A site built from helices, strands and loops poses a mixed chemical problem: a binder must cover nonpolar surface without leaving charges or backbone groups stripped of water and unpaired. Here the target is a DUF2203 domain-containing protein from unclassified Acidobacteriota, and the binder is a nanobody. All structures and binding effects below are computed, and only experiments could confirm them.

Target sequence: MGSTQGFARLFTVEEANALIPGLRPVVEELLGTFREIRAEIEEAAGQAKLPLGSPELGKHLEERAVAPRLFDKVKRLIERIHSNGCLVNGPEAGLIDFPCLFNNEIVFLCWKYGEPGIGYWHRIPDGFAGRQPLLDLSSPEEGARVH

Starting nanobody: QVQLVESGGGLVQPGGSLRLSCAASGFLFILYAMNWVRQPPGKGLEWVSGIDDDGDTTTYADSVEGRFTIIRDNDKKMVYLQMTSLKTEDTAVYYCAKDPHLLGPPRGNPGQLDSEGQGTQVTVSS

The predicted pose of the binder on its target:
Amino acid sequence: MGSTQGFARLFTVEEANALIPGLRPVVEELLGTFREIRAEIEEAAGQAKLPLGSPELGKHLEERAVAPRLFDKVKRLIERIHSNGCLVNGPEAGLIDFPCLFNNEIVFLCWKYGEPGIGYWHRIPDGFAGRQPLLDLSSPEEGARVH
Amino acid sequence: QVQLVESGGGLVQPGGSLRLSCAASGFLFILYAMNWVRQPPGKGLEWVSGIDDDGDTTTYADSVEGRFTIIRDNDKKMVYLQMTSLKTEDTAVYYCAKDPHLLGPPRGNPGQLDSEGQGTQVTVSS
């Protein structure tokens, strides 16, 4: 195994796909917990007549016992996902990045909750906005690219 | 809406000190690693330092290690960069940046990071 460049693990498409059945319920619970957090924030903002994202609302939420427990649950779920060597992108998307070595470059294979398997990738600097279908990678399983 | 507001820059002589501040809003701050990046005159972005979600892990570029300290205050949603022993090569616009991954490790890749603010100018000159 060559350098992982700070990642716990590098994946092939096959290895990443093999993890998805086990990851699916964890990501589902994570997304459900985010929905609960958003509901708490919206309810508190409405009751307090405060803008979403205001510091005053944040303090109000910390004083409610439910919100700290929901954040702790989120952190535990993310740690379970991280224990597989993959990363969680953004709270709203249910997107999982898998570090992958392709043509001597580390890229991210991407999976969104609800997709049947790995269908996308991006270069690390490009982020999710630069996601491309896996066919553009020329299949890590040995698709030849015409030179 | 994600907002990152940097402040604390200025003109200092070599060997001087500054403390940069970043006020964050519009996202669940406690779930993200935060970073400082900088853009020297006529050059691209350069990663400077990172700090994980609870502040237990800090990382630094080799060029600043031992001179800069990154700190966060999760109650106030603030990130700071304490700079000492400043050199002329530290002259740059400094930006606060959010890691796009939840609970990600502090990173050394500025192209991966979300910088949203206008930055704060640091000029180190005799």

Residues are numbered sequentially along each chain, not by an antibody scheme. Every edit is made in the binder, and each variant is compared with the reference, the best design so far.

## Variant 1: position 31

Q: Binder Leu31 rests against target Phe34, Phe71, Val74 and Lys75. What follows from changing Leu31 to Arg?

A: Predicted binding is reduced. The nanobody adopts a different pose, where Arg31 touches target Phe71 and forms a salt bridge with Glu62. The charge probably suits leucine's largely nonpolar surroundings poorly.

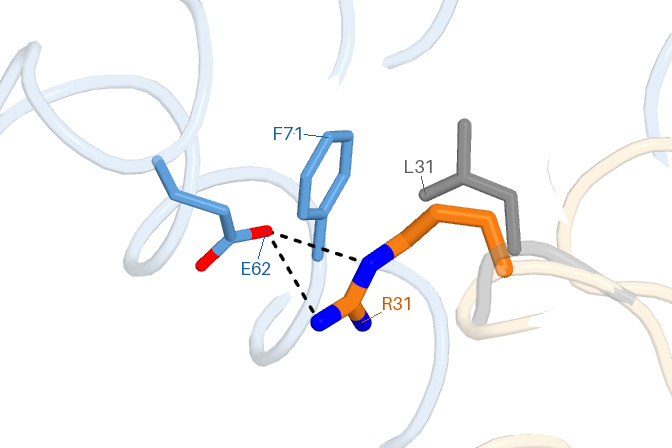
Leu31 to Arg near target Glu62 and Phe71, with the old binder overlaid on the new pose (old side chain gray, new orange, target blue). The close-ups each come from a single predicted structure, whose polar contacts are dashed; only those that persist from model to model count as bonds in the text.

## Variant 2: positions 31, 54 and 101

Q: What about Leu31 to Phe, Asp54 to Lys and His101 to Asn? Leu31 meets the target helices, and Asp54 has no steady partner. His101 lies on target strand residues Leu87, Val88, Asn89 and Phe108 and hydrogen-bonds to Asp97.

A: The combination is predicted to be severely damaging. No reliable binding arrangement emerges. Crowding at 31 or loss of the histidine ring could contribute, but the edits cannot be separated.

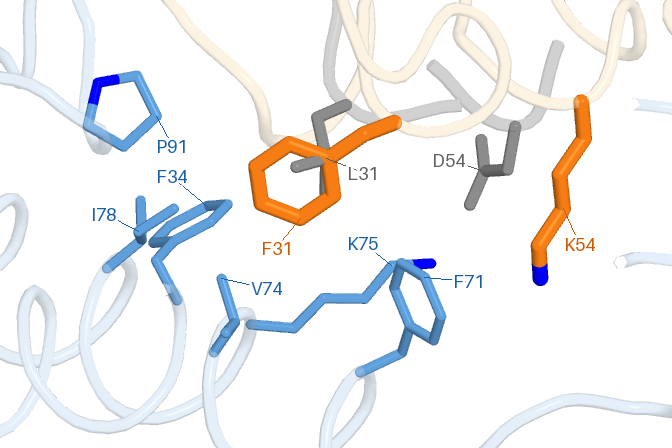
Leu31 to Phe and Asp54 to Lys, with target Phe34, Phe71, Val74 and Lys75.

## Variant 3: positions 31, 32 and 101

Q: Leu31 and His101 contact the target's helices and strands respectively, while binder Tyr32 grazes target Gly90 and Pro91. How do Leu31 to Ile, Tyr32 to Asn and His101 to Arg fare?

A: They are computed to be highly unfavorable, and the binder cannot be placed with confidence. Isoleucine's branching or arginine's length may spoil the fit, though neither is tested alone.

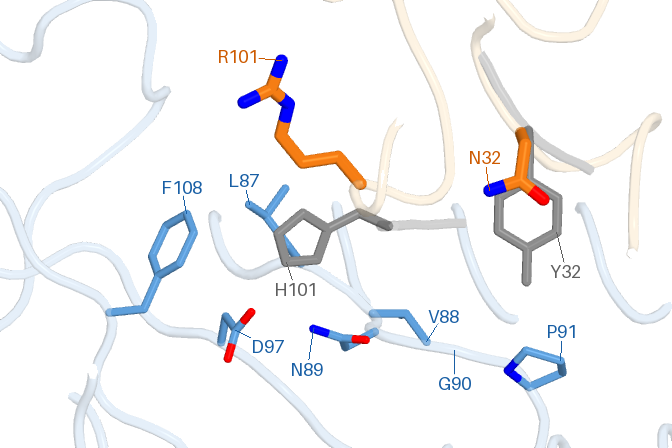
His101 to Arg and Tyr32 to Asn, overlaid on the earlier pose near target Leu87, Pro91, Asp97 and Phe108.

## Variant 4: positions 31 and 53

Q: Target Lys75 touches binder Leu31 and forms a salt bridge with binder Asp53. What is the effect of Leu31 to Met with Asp53 to His?

A: Predicted binding is greatly reduced, leaving no trustworthy pose. Histidine cannot supply the negative charge, and flexible methionine may fit less snugly, so either edit could be responsible.

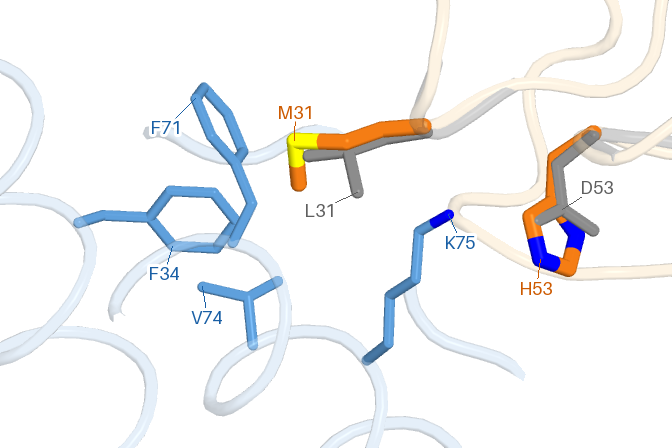
Leu31 to Met and Asp53 to His, overlaid on the earlier pose beside target Phe34, Phe71, Val74 and Lys75.

## Variant 5: positions 56 and 104

Q: Neither Asp56 nor Gly104 contacts the target steadily. What happens with Asp56 to Thr and Gly104 to Ser?

A: The pair is predicted to be advantageous, and both edits enter the reference. Ser104 brushes target Leu87, while Thr56 still has no steady partner. These contacts do not explain the gain.

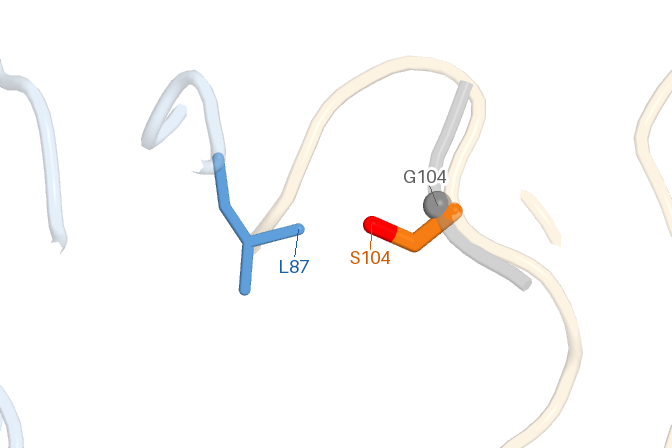
Gly104 to Ser beside target Leu87.

## Variant 6: positions 31 and 32

Q: Leu31 now sits against target Phe34, Val74 and Lys75, and binder Tyr32 skims target Gly90 and Pro91. How does Leu31 to Tyr with Tyr32 to Met compare?

A: This variant is computed to be unfavorable. In an altered pose, Tyr31 touches target Phe71 and hydrogen-bonds to the backbone of target Gly58, while Met32 makes no lasting contact. Tyrosine may be too large for leucine's place, although the second edit could also matter.

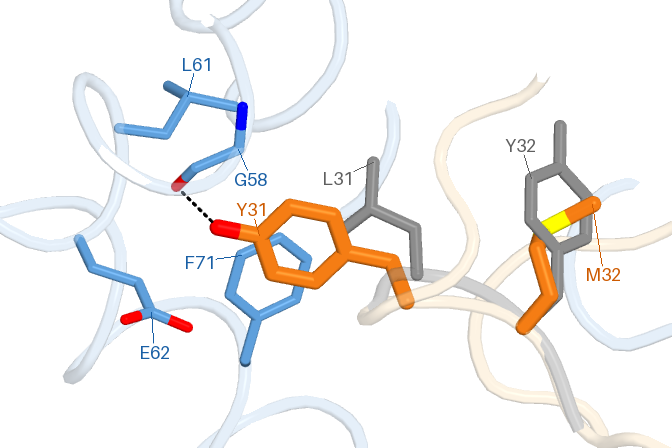
Leu31 to Tyr and Tyr32 to Met near target Gly58, Leu61, Glu62 and Phe71, with the old binder overlaid on the new pose.

## Variant 7: positions 100, 101 and 103

Q: Binder Pro100 shares a backbone hydrogen bond with target Gly90, His101 covers the target strands, and Leu103 leans on target Lys75 and Ile78. What do Pro100 to Gln, His101 to Tyr and Leu103 to Val do?

A: Predicted binding is sharply reduced. Gln100 keeps the backbone bond, and Tyr101 keeps the strand contacts and a hydrogen bond to target Asp97. The shorter Val103 reaches target Ile78 but loses Lys75. Lost reach or lost proline rigidity may matter, but the contacts hardly explain so large a drop.

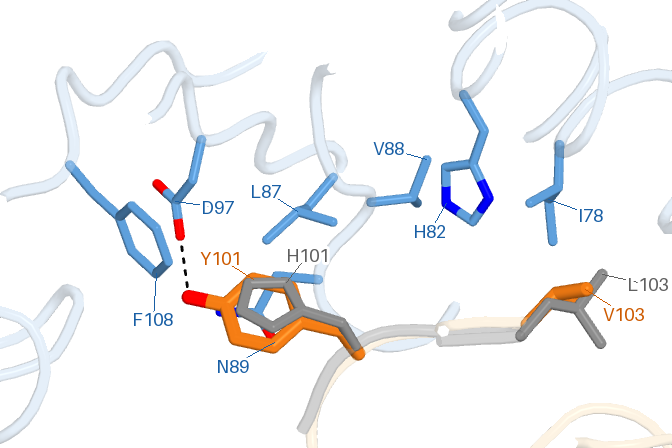
His101 to Tyr and Leu103 to Val, with target Ile78, Leu87, Asp97 and Phe108.

## Variant 8: position 111

Q: Binder Gly111 only just reaches target Pro125. What comes of Gly111 to Tyr?

A: The edit is predicted to be tolerated, with no gain, and is not kept. Tyr111 merely grazes target Ile124 and Pro125, and binder His101 adds packing against target Asp97. The new ring probably buries too little surface to help.

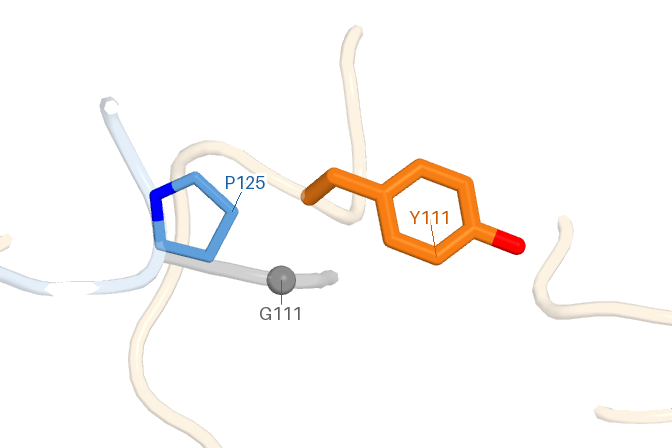
Gly111 to Tyr beside target Pro125.

## Variant 9: positions 102 and 108

Q: Binder Leu102 nestles among target Phe34, Ile78, Val88 and Gly90, and its backbone hydrogen-bonds to target His82 and Val88. Gly108 lacks a steady partner. How do Leu102 to His and Gly108 to Met perform?

A: They are computed to be strongly unfavorable. His102 touches target Ile78 and Pro91 and keeps the Val88 bond, but loses the Phe34 contact and His82 bond. Met108 finds no partner. A polar ring seems ill suited to this hydrophobic spot.

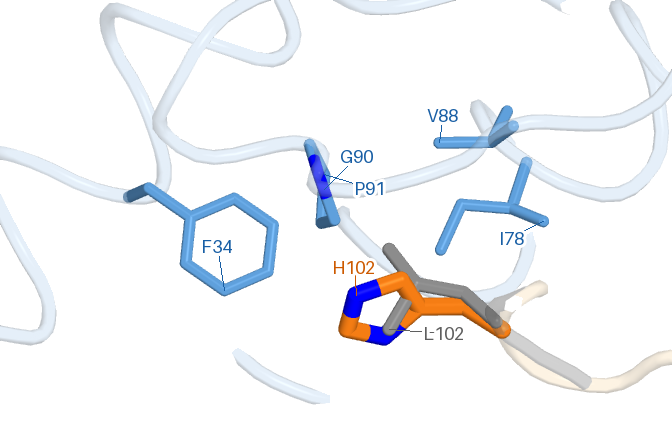
Leu102 to His among target Phe34, Ile78, Val88, Gly90 and Pro91.

## Variant 10: position 28

Q: Binder Leu28 touches target Phe34 and Phe71. What results from Leu28 to Tyr?

A: Predicted binding is improved, and this becomes the reference. Tyr28 retains both contacts and adds target Ile37 and Pro91, while binder Leu102 also gains target Pro91. The broader ring likely bridges nonpolar surface between helix and loop.

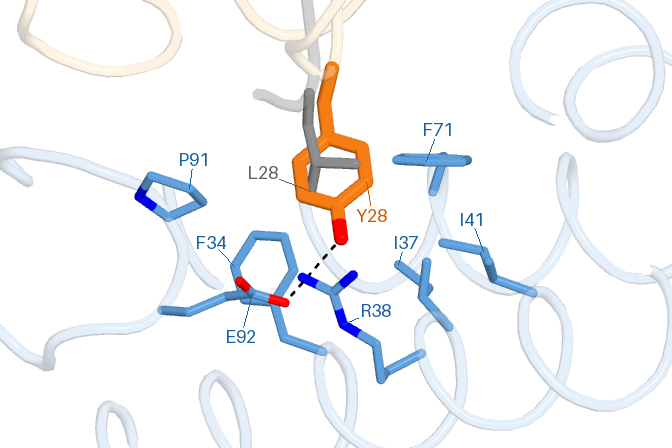
Leu28 to Tyr, with target Phe34, Ile37, Phe71 and Pro91.

## Variant 11: positions 27 and 32

Q: Binder Phe27 has no steady contact, and Tyr32 lightly meets target Gly90 and Pro91. What about Phe27 to Tyr with Tyr32 to Asn?

A: Predicted binding is essentially unchanged, so the reference stands. Tyr27 reaches target Ile41, binder Tyr28 adds target Glu92, and Asn32 falls out of contact. Small gains and losses may cancel.

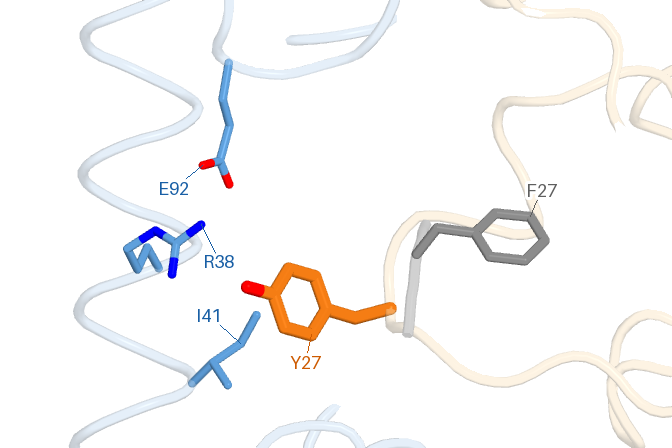
Phe27 to Tyr near target Arg38, Ile41 and Glu92, with the old binder overlaid on the new pose.

## Variant 12: position 32

Q: Binder Tyr32 still skirts target Gly90 and Pro91. What does Tyr32 to Lys do alone?

A: It is predicted to be very damaging. The pose changes, and Lys32 has no stable target contact. Since asparagine is tolerated in variant 11, the added positive charge is a likelier cause than the missing ring, though the contacts offer no mechanism.

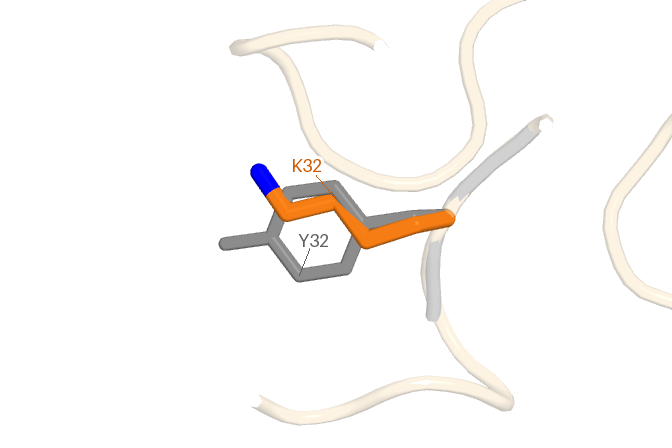
Tyr32 to Lys, with the old binder overlaid on the new pose and no target residue near enough to draw.

## Variant 13: position 28

Q: Binder Tyr28 spans target Phe34, Ile37, Phe71 and Pro91. How does Tyr28 to Glu compare?

A: Predicted binding is reduced by a wide margin. Glu28 retains only target Phe71. A carboxylate is costly to remove from water and probably covers this nonpolar patch less well than tyrosine or leucine.

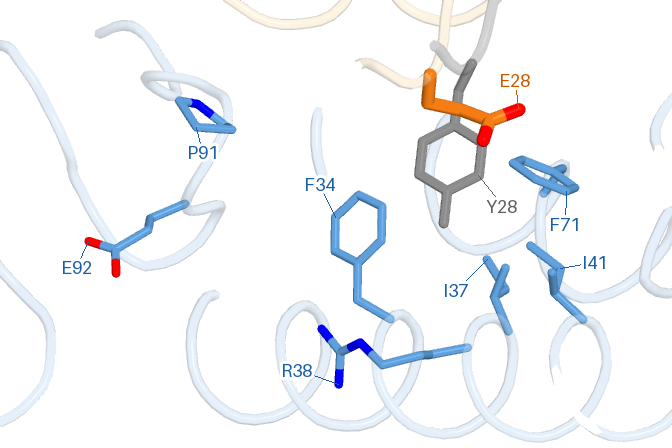
Tyr28 to Glu, with target Phe34, Ile37, Phe71 and Pro91.

## Variant 14: positions 28, 107 and 112

Q: Tyr28 covers that same patch, binder Arg107 brushes target Gln5, Phe7 and Leu87, and binder Gln112 rests on target Ile124. What follows from Tyr28 to Phe, Arg107 to Ile and Gln112 to Leu?

A: The set is computed to be favorable, and all three edits are carried forward. Phe28 keeps the same partners, suggesting the hydroxyl is dispensable. Ile107 settles against target Gly6 and Phe7, and Leu112 against target Phe7, Phe108 and Ile124. This extra nonpolar burial plausibly helps, but no single edit can be credited.

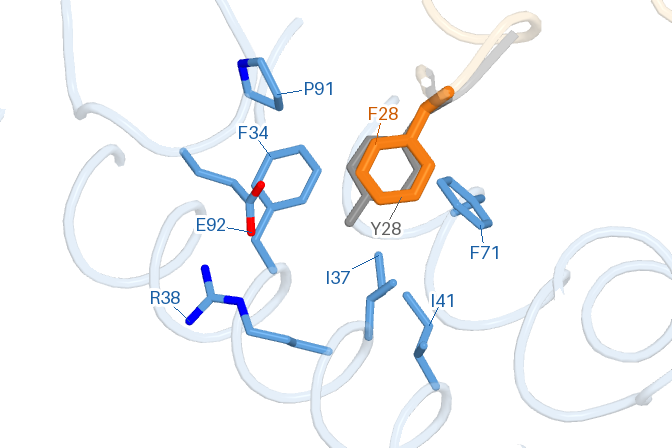
Tyr28 to Phe, with target Phe34, Ile37, Phe71 and Pro91.

## Variant 15: position 102

Q: Binder Leu102 contacts target Phe34, Ile78, Val88, Gly90 and Pro91, with backbone bonds to His82 and Val88. What is the effect of Leu102 to His by itself?

A: The edit is predicted to be severely damaging. His102 keeps only target Ile78 and Pro91, and both hydrogen bonds disappear. Its binder neighbors suffer too: His101 loses target Val88, and Leu103 loses target Ile78. Leucine apparently seats this whole stretch of loop, which could also account for variant 9.

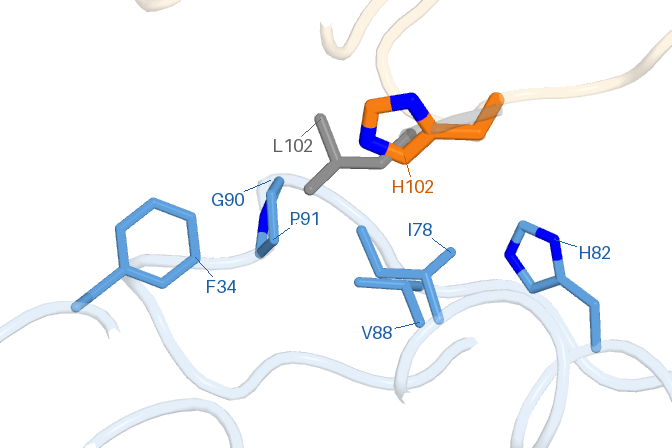
Leu102 to His, with target Phe34, Ile78, His82, Val88 and Pro91.

## Variant 16: positions 32 and 111

Q: Binder Tyr32 grazes target Gly90 and Pro91, as binder Gly111 does target Ile124 and Pro125. How do Tyr32 to Val and Gly111 to His fare?

A: The pair is computed to be unfavorable and is not kept. Val32 has no steady contact, and His111 touches the same residues as faintly as glycine. The contacts leave the cause unclear.

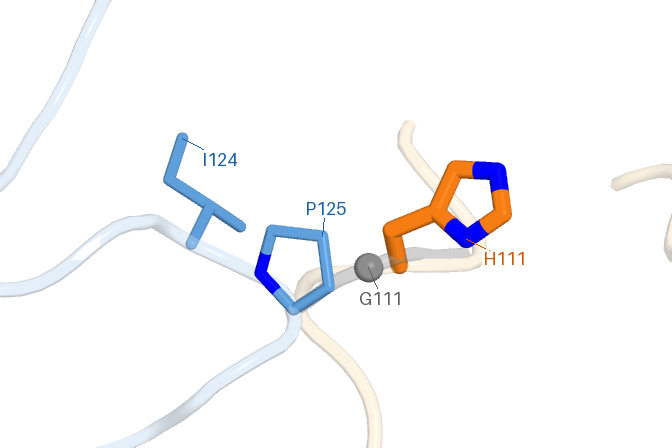
Gly111 to His beside target Ile124 and Pro125.

## What the predictions favor

The best design is variant 14, with predicted binding greatly improved over the start and a confidently modelled interface. It carries Leu28 to Phe, Asp56 to Thr, Gly104 to Ser, Arg107 to Ile and Gln112 to Leu.

Final nanobody: QVQLVESGGGLVQPGGSLRLSCAASGFFFILYAMNWVRQPPGKGLEWVSGIDDDGTTTTYADSVEGRFTIIRDNDKKMVYLQMTSLKTEDTAVYYCAKDPHLLSPPIGNPGLLDSEGQGTQVTVSS

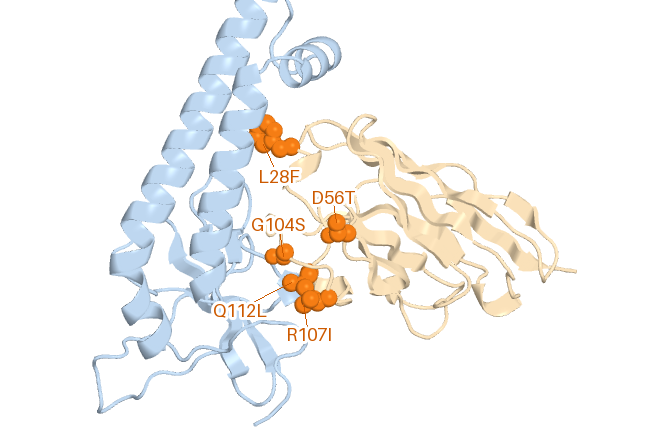
The final complex, with the target pale blue, the binder pale orange and side chains that differ from the start as orange spheres.

The predictions favor a nonpolar core around target Phe34, Phe71 and Ile78, supplied by an aromatic ring at binder position 28 and leucines at 31, 102 and 103. Single edits support the choices at 28 and 102 most directly. Nonpolar side chains at 107 and 112 extend the interface toward target Phe7 and Ile124, though their benefit is seen only in combination.

The favored design also keeps its polar pairings. The binder backbone at 100 and 102 bonds to target Gly90, Val88 and His82, and binder His101 bonds to target Asp97. Binder Asp53 and Lys77 form salt bridges with target Lys75 and Glu62, respectively.

The predictions argue against glutamate at 28, arginine at 31, lysine at 32 and histidine at 102. Every variant that replaces Leu31 or His101 has reduced predicted binding, although most carry other edits, so both residues are best retained. Added bulk at 111, which scarcely reaches the target, brings no computed benefit.